A minibinder for a DUF1579 domain-containing protein

The starting design was a 91-residue minibinder that lay across the strands of its target, a DUF1579 domain-containing protein from Rhodobacterales.

The starting binder: MKGKKYPPIPVKLYIFYDDMPMSSRPMPEPLQDDETKEEIIETIVPYFRFLKGYGHKAKARIQFLSPPLSEEEKEFRKRFLKELEEALKKV

The target, possibly one domain of the full protein: MVYLVRALLWAAPSLLVASLAHAVPLQGPGGFVLGSSLKAAQQHALENGWKLSPLSADLPGVWSVEGARLSMFVCDGTIMSIQEQLDGDLEEFSALVFSMTLELGKPETQILSVKSGGSVISSIDARFVTDDGGVAVQLQSIGGKRTFSTNHWIKSECR

Computed backbone of the complex, before any changes:
């Protein structure tokens, strides 16, 4: 149908951008790019005065961004996920989740509250899943020690 | 090793999902002896059972936040990791 083909061509910049976004690595926290090489990430870190280093011998594939509150999972030289530690609590968490809901739609929410080992484990995970990966916004507490973080990932076969 | 108490070993739990490959949290108490080892494992197992019940493919990884001070302590850490792995296989 000629009109449909022409309409696709008029939407081509958007479709091509969407196709390139699906095929092109995704922007993550700190300007790091999910799906890009570890070598490119090391260059980006240098440009920002940061240093990538392995986080721990116990955690193969996990890298710390020294100078930032970021860590990343690297598989076969490719960045698969980036975790960012944030300051704040319920107000900041709620504001971020609300803002992302306006942009990305309703998240999948997981809520955990269990008592174990004399402590309460609490977790609120708001997960925004896309065709290529996702973003989770996490507010967690174990024994009253709270963490607030995001985790950005791309779909991967490195499991 | 029963009854021996080591200097406190702070522990951070990393959880890998298929569709969210990394999540992390510090454990509320350090690993020091068989008693705290068992408490830490008992804390992790219900969370892992919950994740698996929702169909998540999850793996647990442990970061020790202090270096070991002796070969005996290294062996204790290895025993902890082995027992945790065994406990999570039963979930």
């Amino acid at each position: 149908m000629v009109y449909l083909v022409r309409a696709l061509l008029w939407a081509a910049p958007s479709l091509l951008v969407a196709s390139l976004a699906h095929a092109v690595p995704l922007q993550g926290p700190g300007g790091f790019v999910l799906g890009s090489s570890l070598k490119a990430a090391q260059q980006h870190a240098l440009e920002n005065g940061w240093k990538l280093s392995p986080l721990s011998a116990d955690l193969p594939g996990v890298w710390s961004v020294e100078g930032a509150r970021l860590s990343m999972f690297v598989c076969d030289g490719t960045i698969m996920s980036i975790q960012e530690q944030l300051d704040g609590d319920l107000e900041e968490f709620s504001a971020l989740v609300f803002s992302m809901t306006l942009e990305l739609g309703k998240p999948e929410t997981q809520i955990l509250s269990v008592k174990s080992g004399g402590s309460v484990i609490s977790s609120i995970d708001a997960r925004f899943v896309t065709d290529d990966g996702g973003v989770a916004v996490q507010l967690q507490s174990i024994g009253g020690k709270r963490t607030f973080s995001t985790n950005h990932w791309i779909k991967s076969e490195c499991r | 090793m029963k009854g021996k108490k080591y200097p406190p070993i702070p522990v951070k739990l990393y959880i890998f999902y298929d569709d969210m490959p990394m999540s992390s949290r510090p454990m509320p108490e350090p690993l020091q002896d068989d008693e705290t080892k068992e408490e830490i494992i008992e804390t992790i197992v219900p969370y892992f059972r919950f994740l698996k019940g929702y169909g998540h493919k999850a793996k647990a990884r442990i970061q020790f936040l202090s270096p070991p001070l002796s070969e005996e302590e290294k062996e204790f850490r290895k025993r902890f990791l082995k027992e945790l792995e065994e406990a999570l296989k039963k979930v």

The binder's first and third strands met the target loop carrying Leu55 and Leu59. A binder loop rested against target Trp153 and led into the second strand, which ran past target Gln83 and Gln140. The binder's first helix lay along the target from Leu112 to Ser116, with the following loop reaching target Gln110. These structures and all the effects on binding are a prediction model's presumably reasonable guesses, and none was measured. Each candidate carried one mutation and was compared with the template, meaning the best design up to that point.

1. We began with Q63E, in the binder's third strand, and the candidate underperformed the template in silico. Gln63 had nestled against target Leu55, Ser56 and Leu59, whereas with glutamate the model could not place the binder reliably. The two side chains have nearly the same shape, so the likely trouble was a negative charge beside two leucines and near target Asp58.

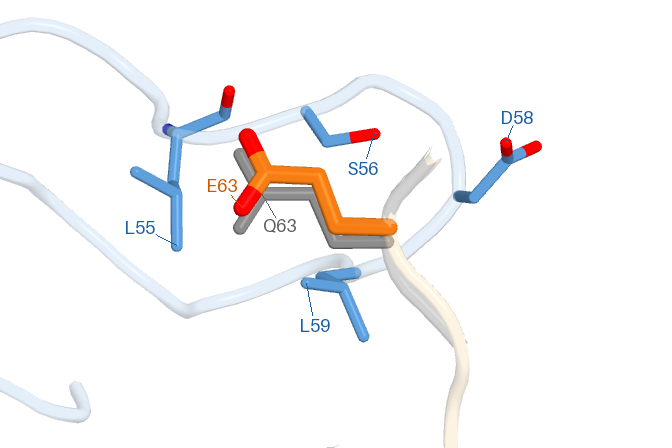
Q63E beside target Leu55, Ser56, Asp58 and Leu59, with the old side chain in gray, the new one in orange and the target's residues in blue. Each close-up shows one of several predicted models, with close polar atoms joined by dashes; only those that persist from model to model count as bonds in the text.

2. Y17K, in the first strand, made the binder less likely to bind, by the model. The tyrosine had leaned on target Arg127, and the lysine version had no dependable docked position. An aromatic ring can lie comfortably against arginine, while lysine presumably gave up that surface and brought a repelling charge.

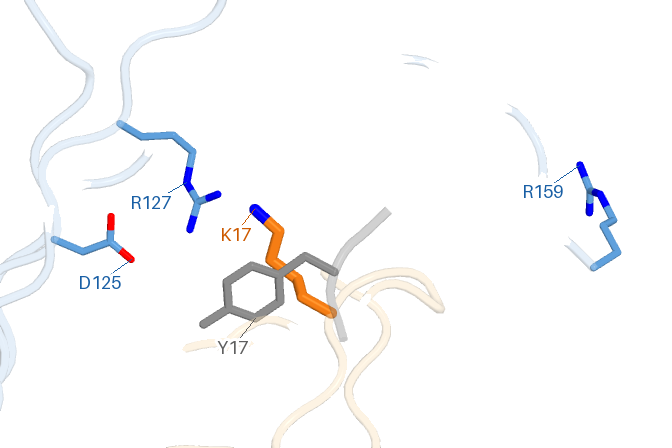
Y17K with target Asp125, Arg127 and Arg159.

3. With F64I, in the third strand, the candidate performed about as well as the template in silico and was not kept. Both side chains only grazed target Asp58, suggesting that the ring mattered little. Elsewhere, binder Tyr54 met target Gln110, while binder Lys59 came near the similarly charged target Arg159, changes that may have offset each other.

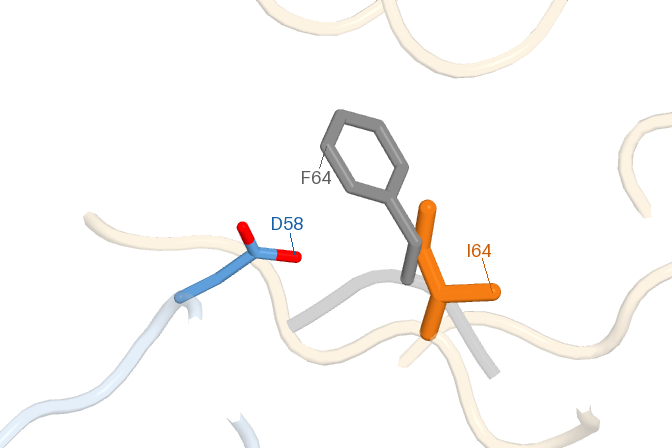
F64I with target Asp58.

4. L51M, in the first helix, left the modelled likelihood of binding essentially unchanged, and the template stayed. Leu51 had made no consistent contact with the target, so exchanging it for another hydrophobic residue of similar size plausibly cost little. The candidate's placement was too uncertain to say what methionine touched.

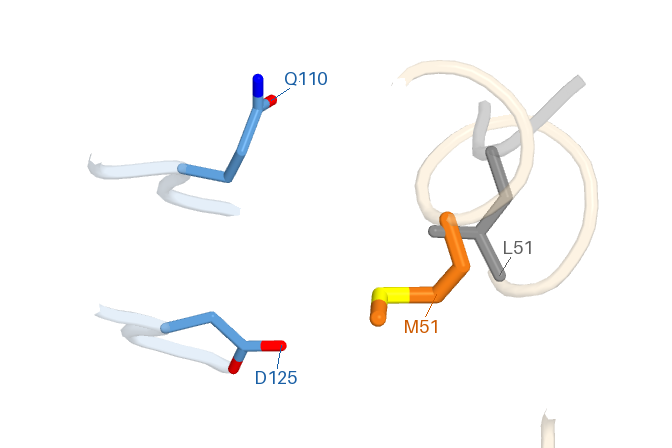
L51M with target Gln110 and Asp125.

5. Next came R61F, in the third strand, which underperformed in silico. Arg61 had rested against target Leu59. Phenylalanine might seem a natural partner for leucine, yet no convincing complex emerged. With target Asp58 next door, this spot may have preferred a flexible, positively charged side chain to a rigid ring.

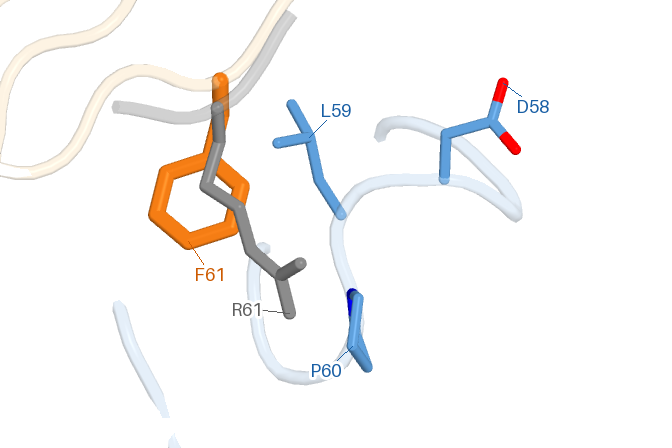
R61F with target Asp58, Leu59 and Pro60.

6. The neighboring mutation, I62W, gave a candidate that the model judged less likely to bind. Ile62 had only brushed target Asp58 and Leu59, and the tryptophan version could not be positioned with any certainty. Such light contacts did not explain the loss, though the bulky ring may have disturbed the binder's own fold.

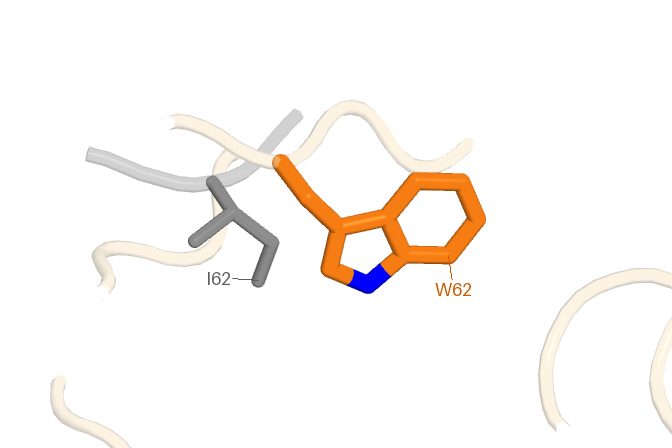
I62W, with no target residue close enough to be drawn.

7. D19Y, in the loop after the first strand, came out level with the template in silico and was set aside. Asp19 had formed a backbone hydrogen bond with target Trp153. A bond of that kind need not depend on the side chain, which could explain the tolerance, but the new complex was too poorly defined to show whether it survived.

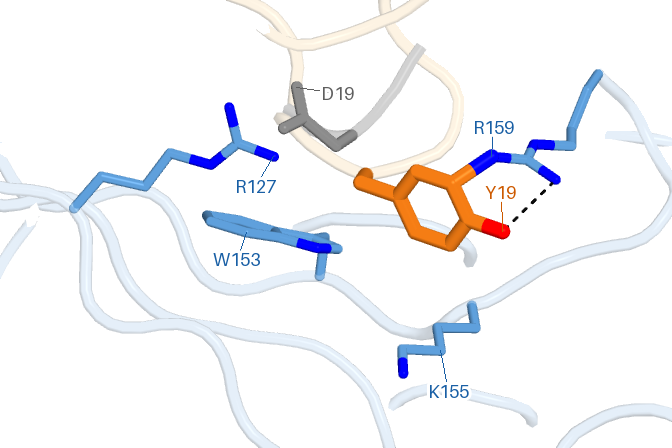
D19Y with target Arg127, Trp153, Lys155 and Arg159.

8. Back in the first strand, Y17I underperformed in silico. The ring that had lain against target Arg127 was gone, and the binder found no well-defined seat. Since lysine and uncharged isoleucine both fell short, repulsion could not be the whole story. Tyrosine's flat ring or its hydroxyl probably offered something that both lacked.

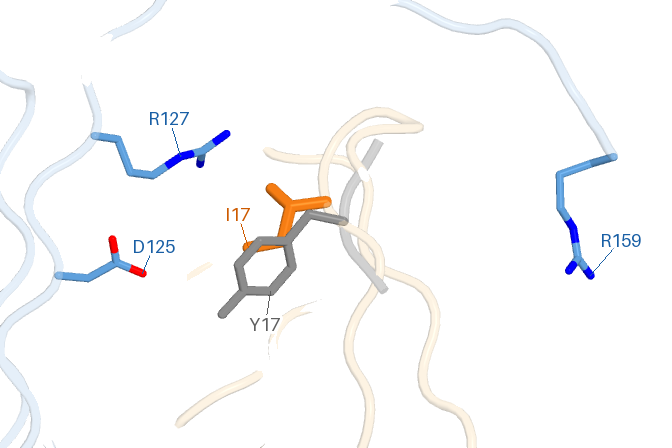
Y17I with target Asp125, Arg127 and Arg159.

9. The F64Q candidate was about as likely to bind as the template, by the model, so phenylalanine stayed. Phe64 had made only glancing contact with target Asp58, and glutamine's partners could not be assigned with confidence. Aromatic, branched and polar residues had now fared alike, suggesting that this third-strand side chain contributed little.

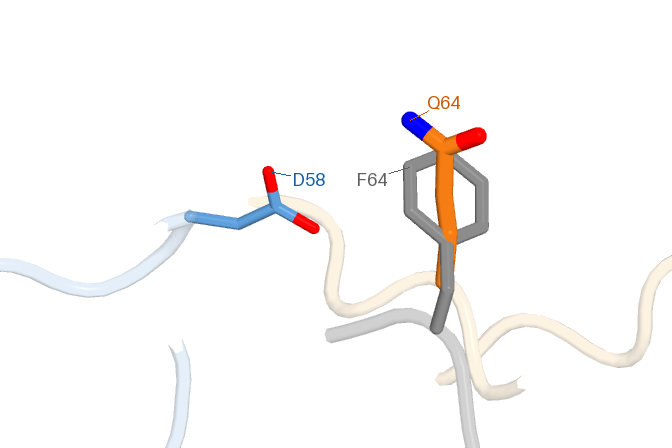
F64Q with target Asp58.

10. S24Q, in the second strand, made no clear difference in silico and was not adopted. Serine had hydrogen-bonded to target Gln83, and glutamine kept such a bond while also lying against that residue. The extra contact may have been worth no more than the cost of holding a longer side chain still.

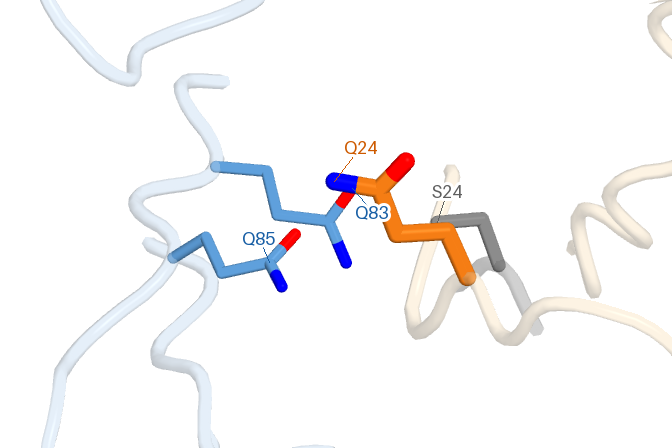
S24Q with target Gln83 and Gln85.

11. I62E, in the third strand, lowered the modelled likelihood of binding. Isoleucine's faint contacts with target Asp58 and Leu59 gave way to an unresolved binding arrangement. Glutamate could have been repelled by that aspartate, but neutral tryptophan had also lost ground. A reading that fits both is that isoleucine, a good strand former, supported the binder's local structure.

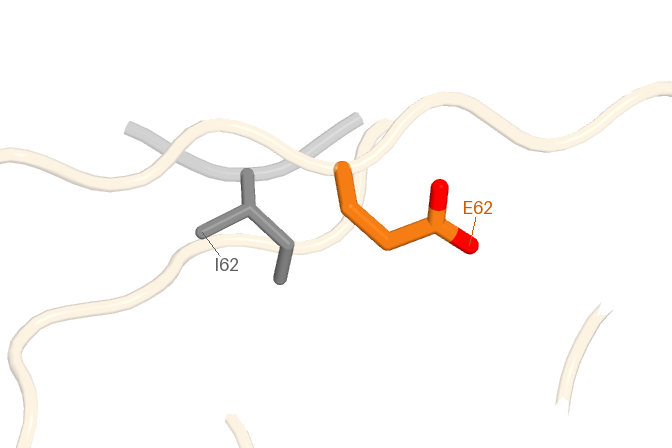
I62E, with no target residue near enough to appear.

12. F50Q, in the first helix, outperformed the template in silico and was carried forward. Phe50 had sat against target Leu112. Gln50 preserved that contact, reached target Val114 and hydrogen-bonded to the backbone of target Ser113. Nearby, binder Leu51 now met target Leu112, and binder Tyr54 lay against target Gln110 while bonding to the backbone of target Ile111. An amide can satisfy exposed backbone groups on a strand as a phenyl ring cannot, and this probably helped seat the helix.

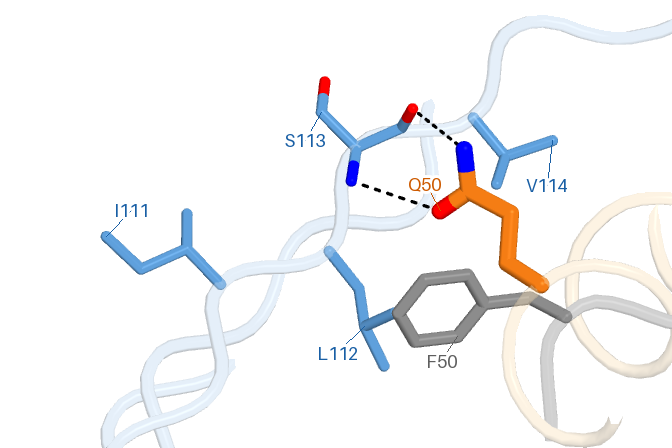
F50Q with target Ile111, Leu112, Ser113 and Val114.

13. On the new template, the loop mutation D18E performed much the same in silico and was dropped. Aspartate had skimmed target Arg127, and glutamate skimmed target Arg159 instead. Binder Met22 and Pro26 gained contacts with target Met72 and Ile142, respectively, while binder Tyr17 lost a hydrogen bond that this template made to target Asp125. The charge was conserved, and the small shifts apparently balanced out.

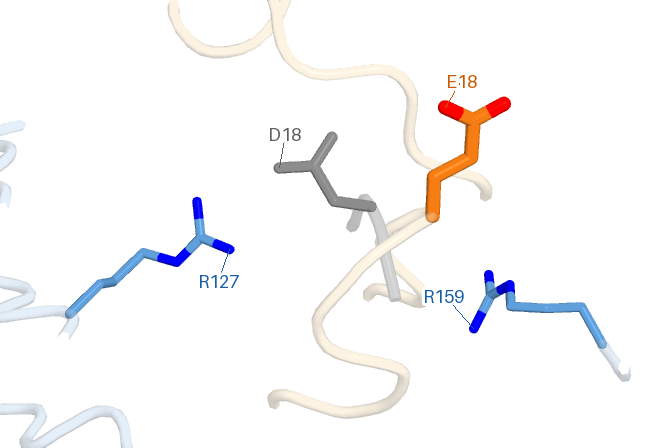
D18E with target Arg127 and Arg159.

14. H56L, in the loop after the first helix, made the candidate far more likely to bind, by the model, and it joined F50Q in the template. His56 had both touched and hydrogen-bonded to target Gln110; leucine kept the contact without the bond. Binder Pro26 gained contact with target Ile142, and binder Pro28 with target Ile121. Meanwhile binder Tyr17 lost its bond to target Asp125, and binder Thr43 and Pro46 parted from target Ile121 and Val114. A nonpolar side chain may have let the binder settle more favorably, although the contacts did not account for so large a gain.

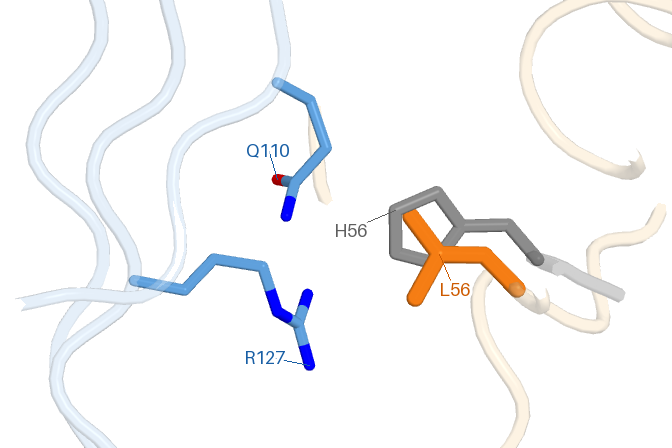
H56L with target Gln110 and Arg127.

15. M20G, in the loop before the second strand, outperformed that template in silico and was added to it. Methionine had lain against target Ala136, Asn151 and Trp153, whereas glycine scarcely reached target Ser81 and Trp153. Next door, binder Pro21 left target Phe73 and gained contact with target Asn151. Why would removing a side chain help? Glycine permits backbone angles that other residues resist, so it may have relaxed the loop or simply made room for the proline.

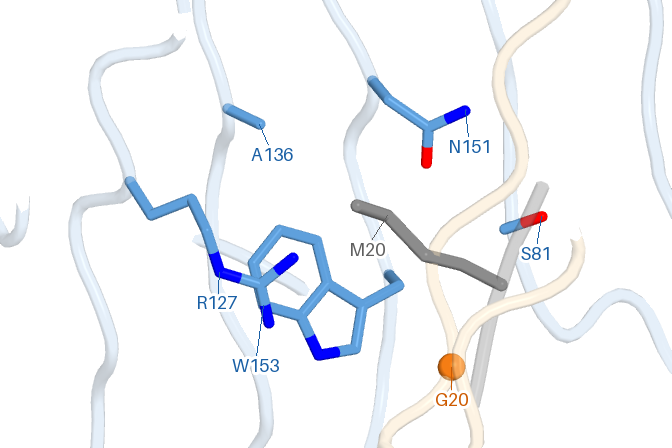
M20G with target Ser81, Arg127, Ala136, Asn151 and Trp153.

16. With F16V, in the first strand, binding became less likely by the model, and the template stood. Phe16 had spanned target Val62 and Phe73, while valine held no lasting contact with the target. Although hydrophobic and well suited to a strand, valine was presumably too short to reach this nonpolar patch.

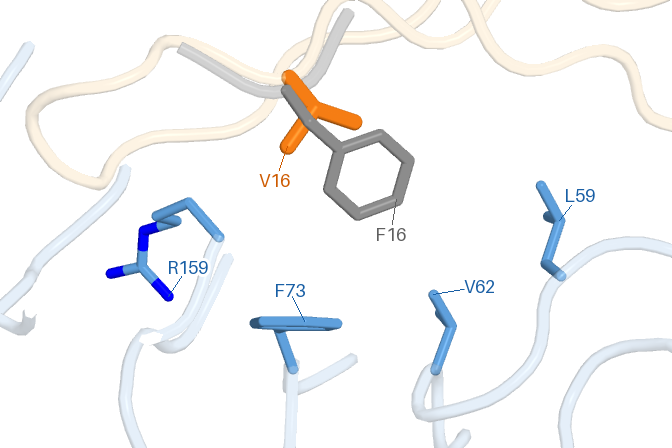
F16V with target Leu59, Val62, Phe73 and Arg159.

17. R25I, in the second strand, outperformed the template in silico and was kept. Arginine had lain along target Gln140 and hydrogen-bonded to it, whereas isoleucine settled against target Ile121. Elsewhere, binder Arg61 gained a hydrogen bond to the backbone of target Asp58, and binder Tyr47 lost one to target Ser123. A branched hydrophobic residue plausibly suited both the binder's strand and the target isoleucine facing it.

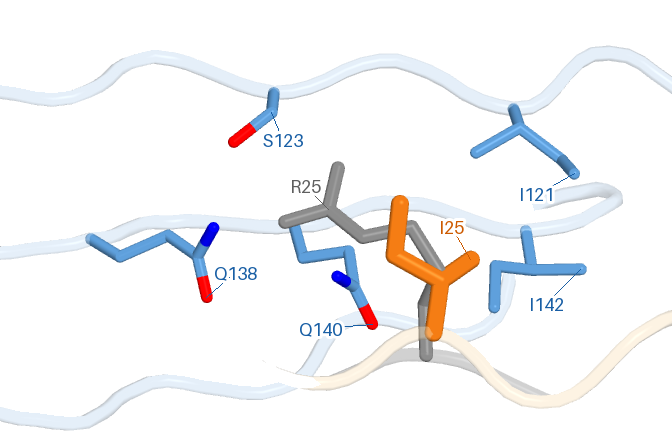
R25I with target Ile121, Ser123, Gln138, Gln140 and Ile142.

The best design overall combined F50Q, H56L, M20G and R25I. It far outperformed the starting design in silico, and its interface was predicted with confidence.

Its sequence: MKGKKYPPIPVKLYIFYDDGPMSSIPMPEPLQDDETKEEIIETIVPYFRQLKGYGLKAKARIQFLSPPLSEEEKEFRKRFLKELEEALKKV

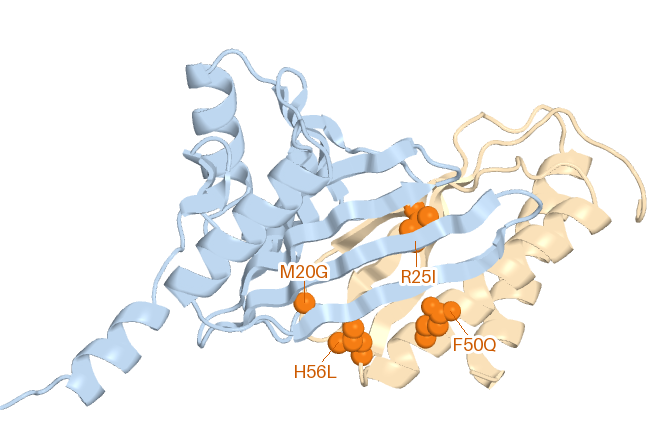
The whole final complex, with the target in pale blue, the binder in pale orange and the side chains that differ from the start as orange spheres.

So what did this target want from a binder? Along the target stretch from Gln110 to Gly117, the predictions favored a helix whose polar side chains reached the backbone: binder Tyr54, Gln50, Thr43 and Glu39 bonded to target Ile111, Ser113, Lys115 and Gly117, respectively. Beside them, binder Tyr47 and Leu51 covered target Leu112. Just beyond the helix, leucine was strongly preferred to histidine at binder position 56, facing target Gln110.

Across the target's strands, the predictions favored glycine at binder position 20, with binder Pro21 against target Asn151 and Trp153, and a branched hydrophobic residue at binder position 25 against target Ile121. Binder Met22 and Ser24 added backbone hydrogen bonds, and binder Pro26 and Pro28 covered target Ile142. The large ring of binder Phe16 reached target Val62 and Phe73, while binder Tyr14, Arg61 and a neutral Gln63 held the target loop around Leu59. Several of these residues were never varied, so their roles rested on the modelled contacts alone.

The changes to avoid in the binder, by these predictions, were shrinking Phe16 to valine, putting an acid at position 63 or phenylalanine at 61, and replacing Ile62 with a bulky or charged residue. Tyr17 was also better left alone in the starting design, though it was not among the final design's main contacts. The side chains tried at binder positions 18, 19, 24, 51 and 64 made little predicted difference.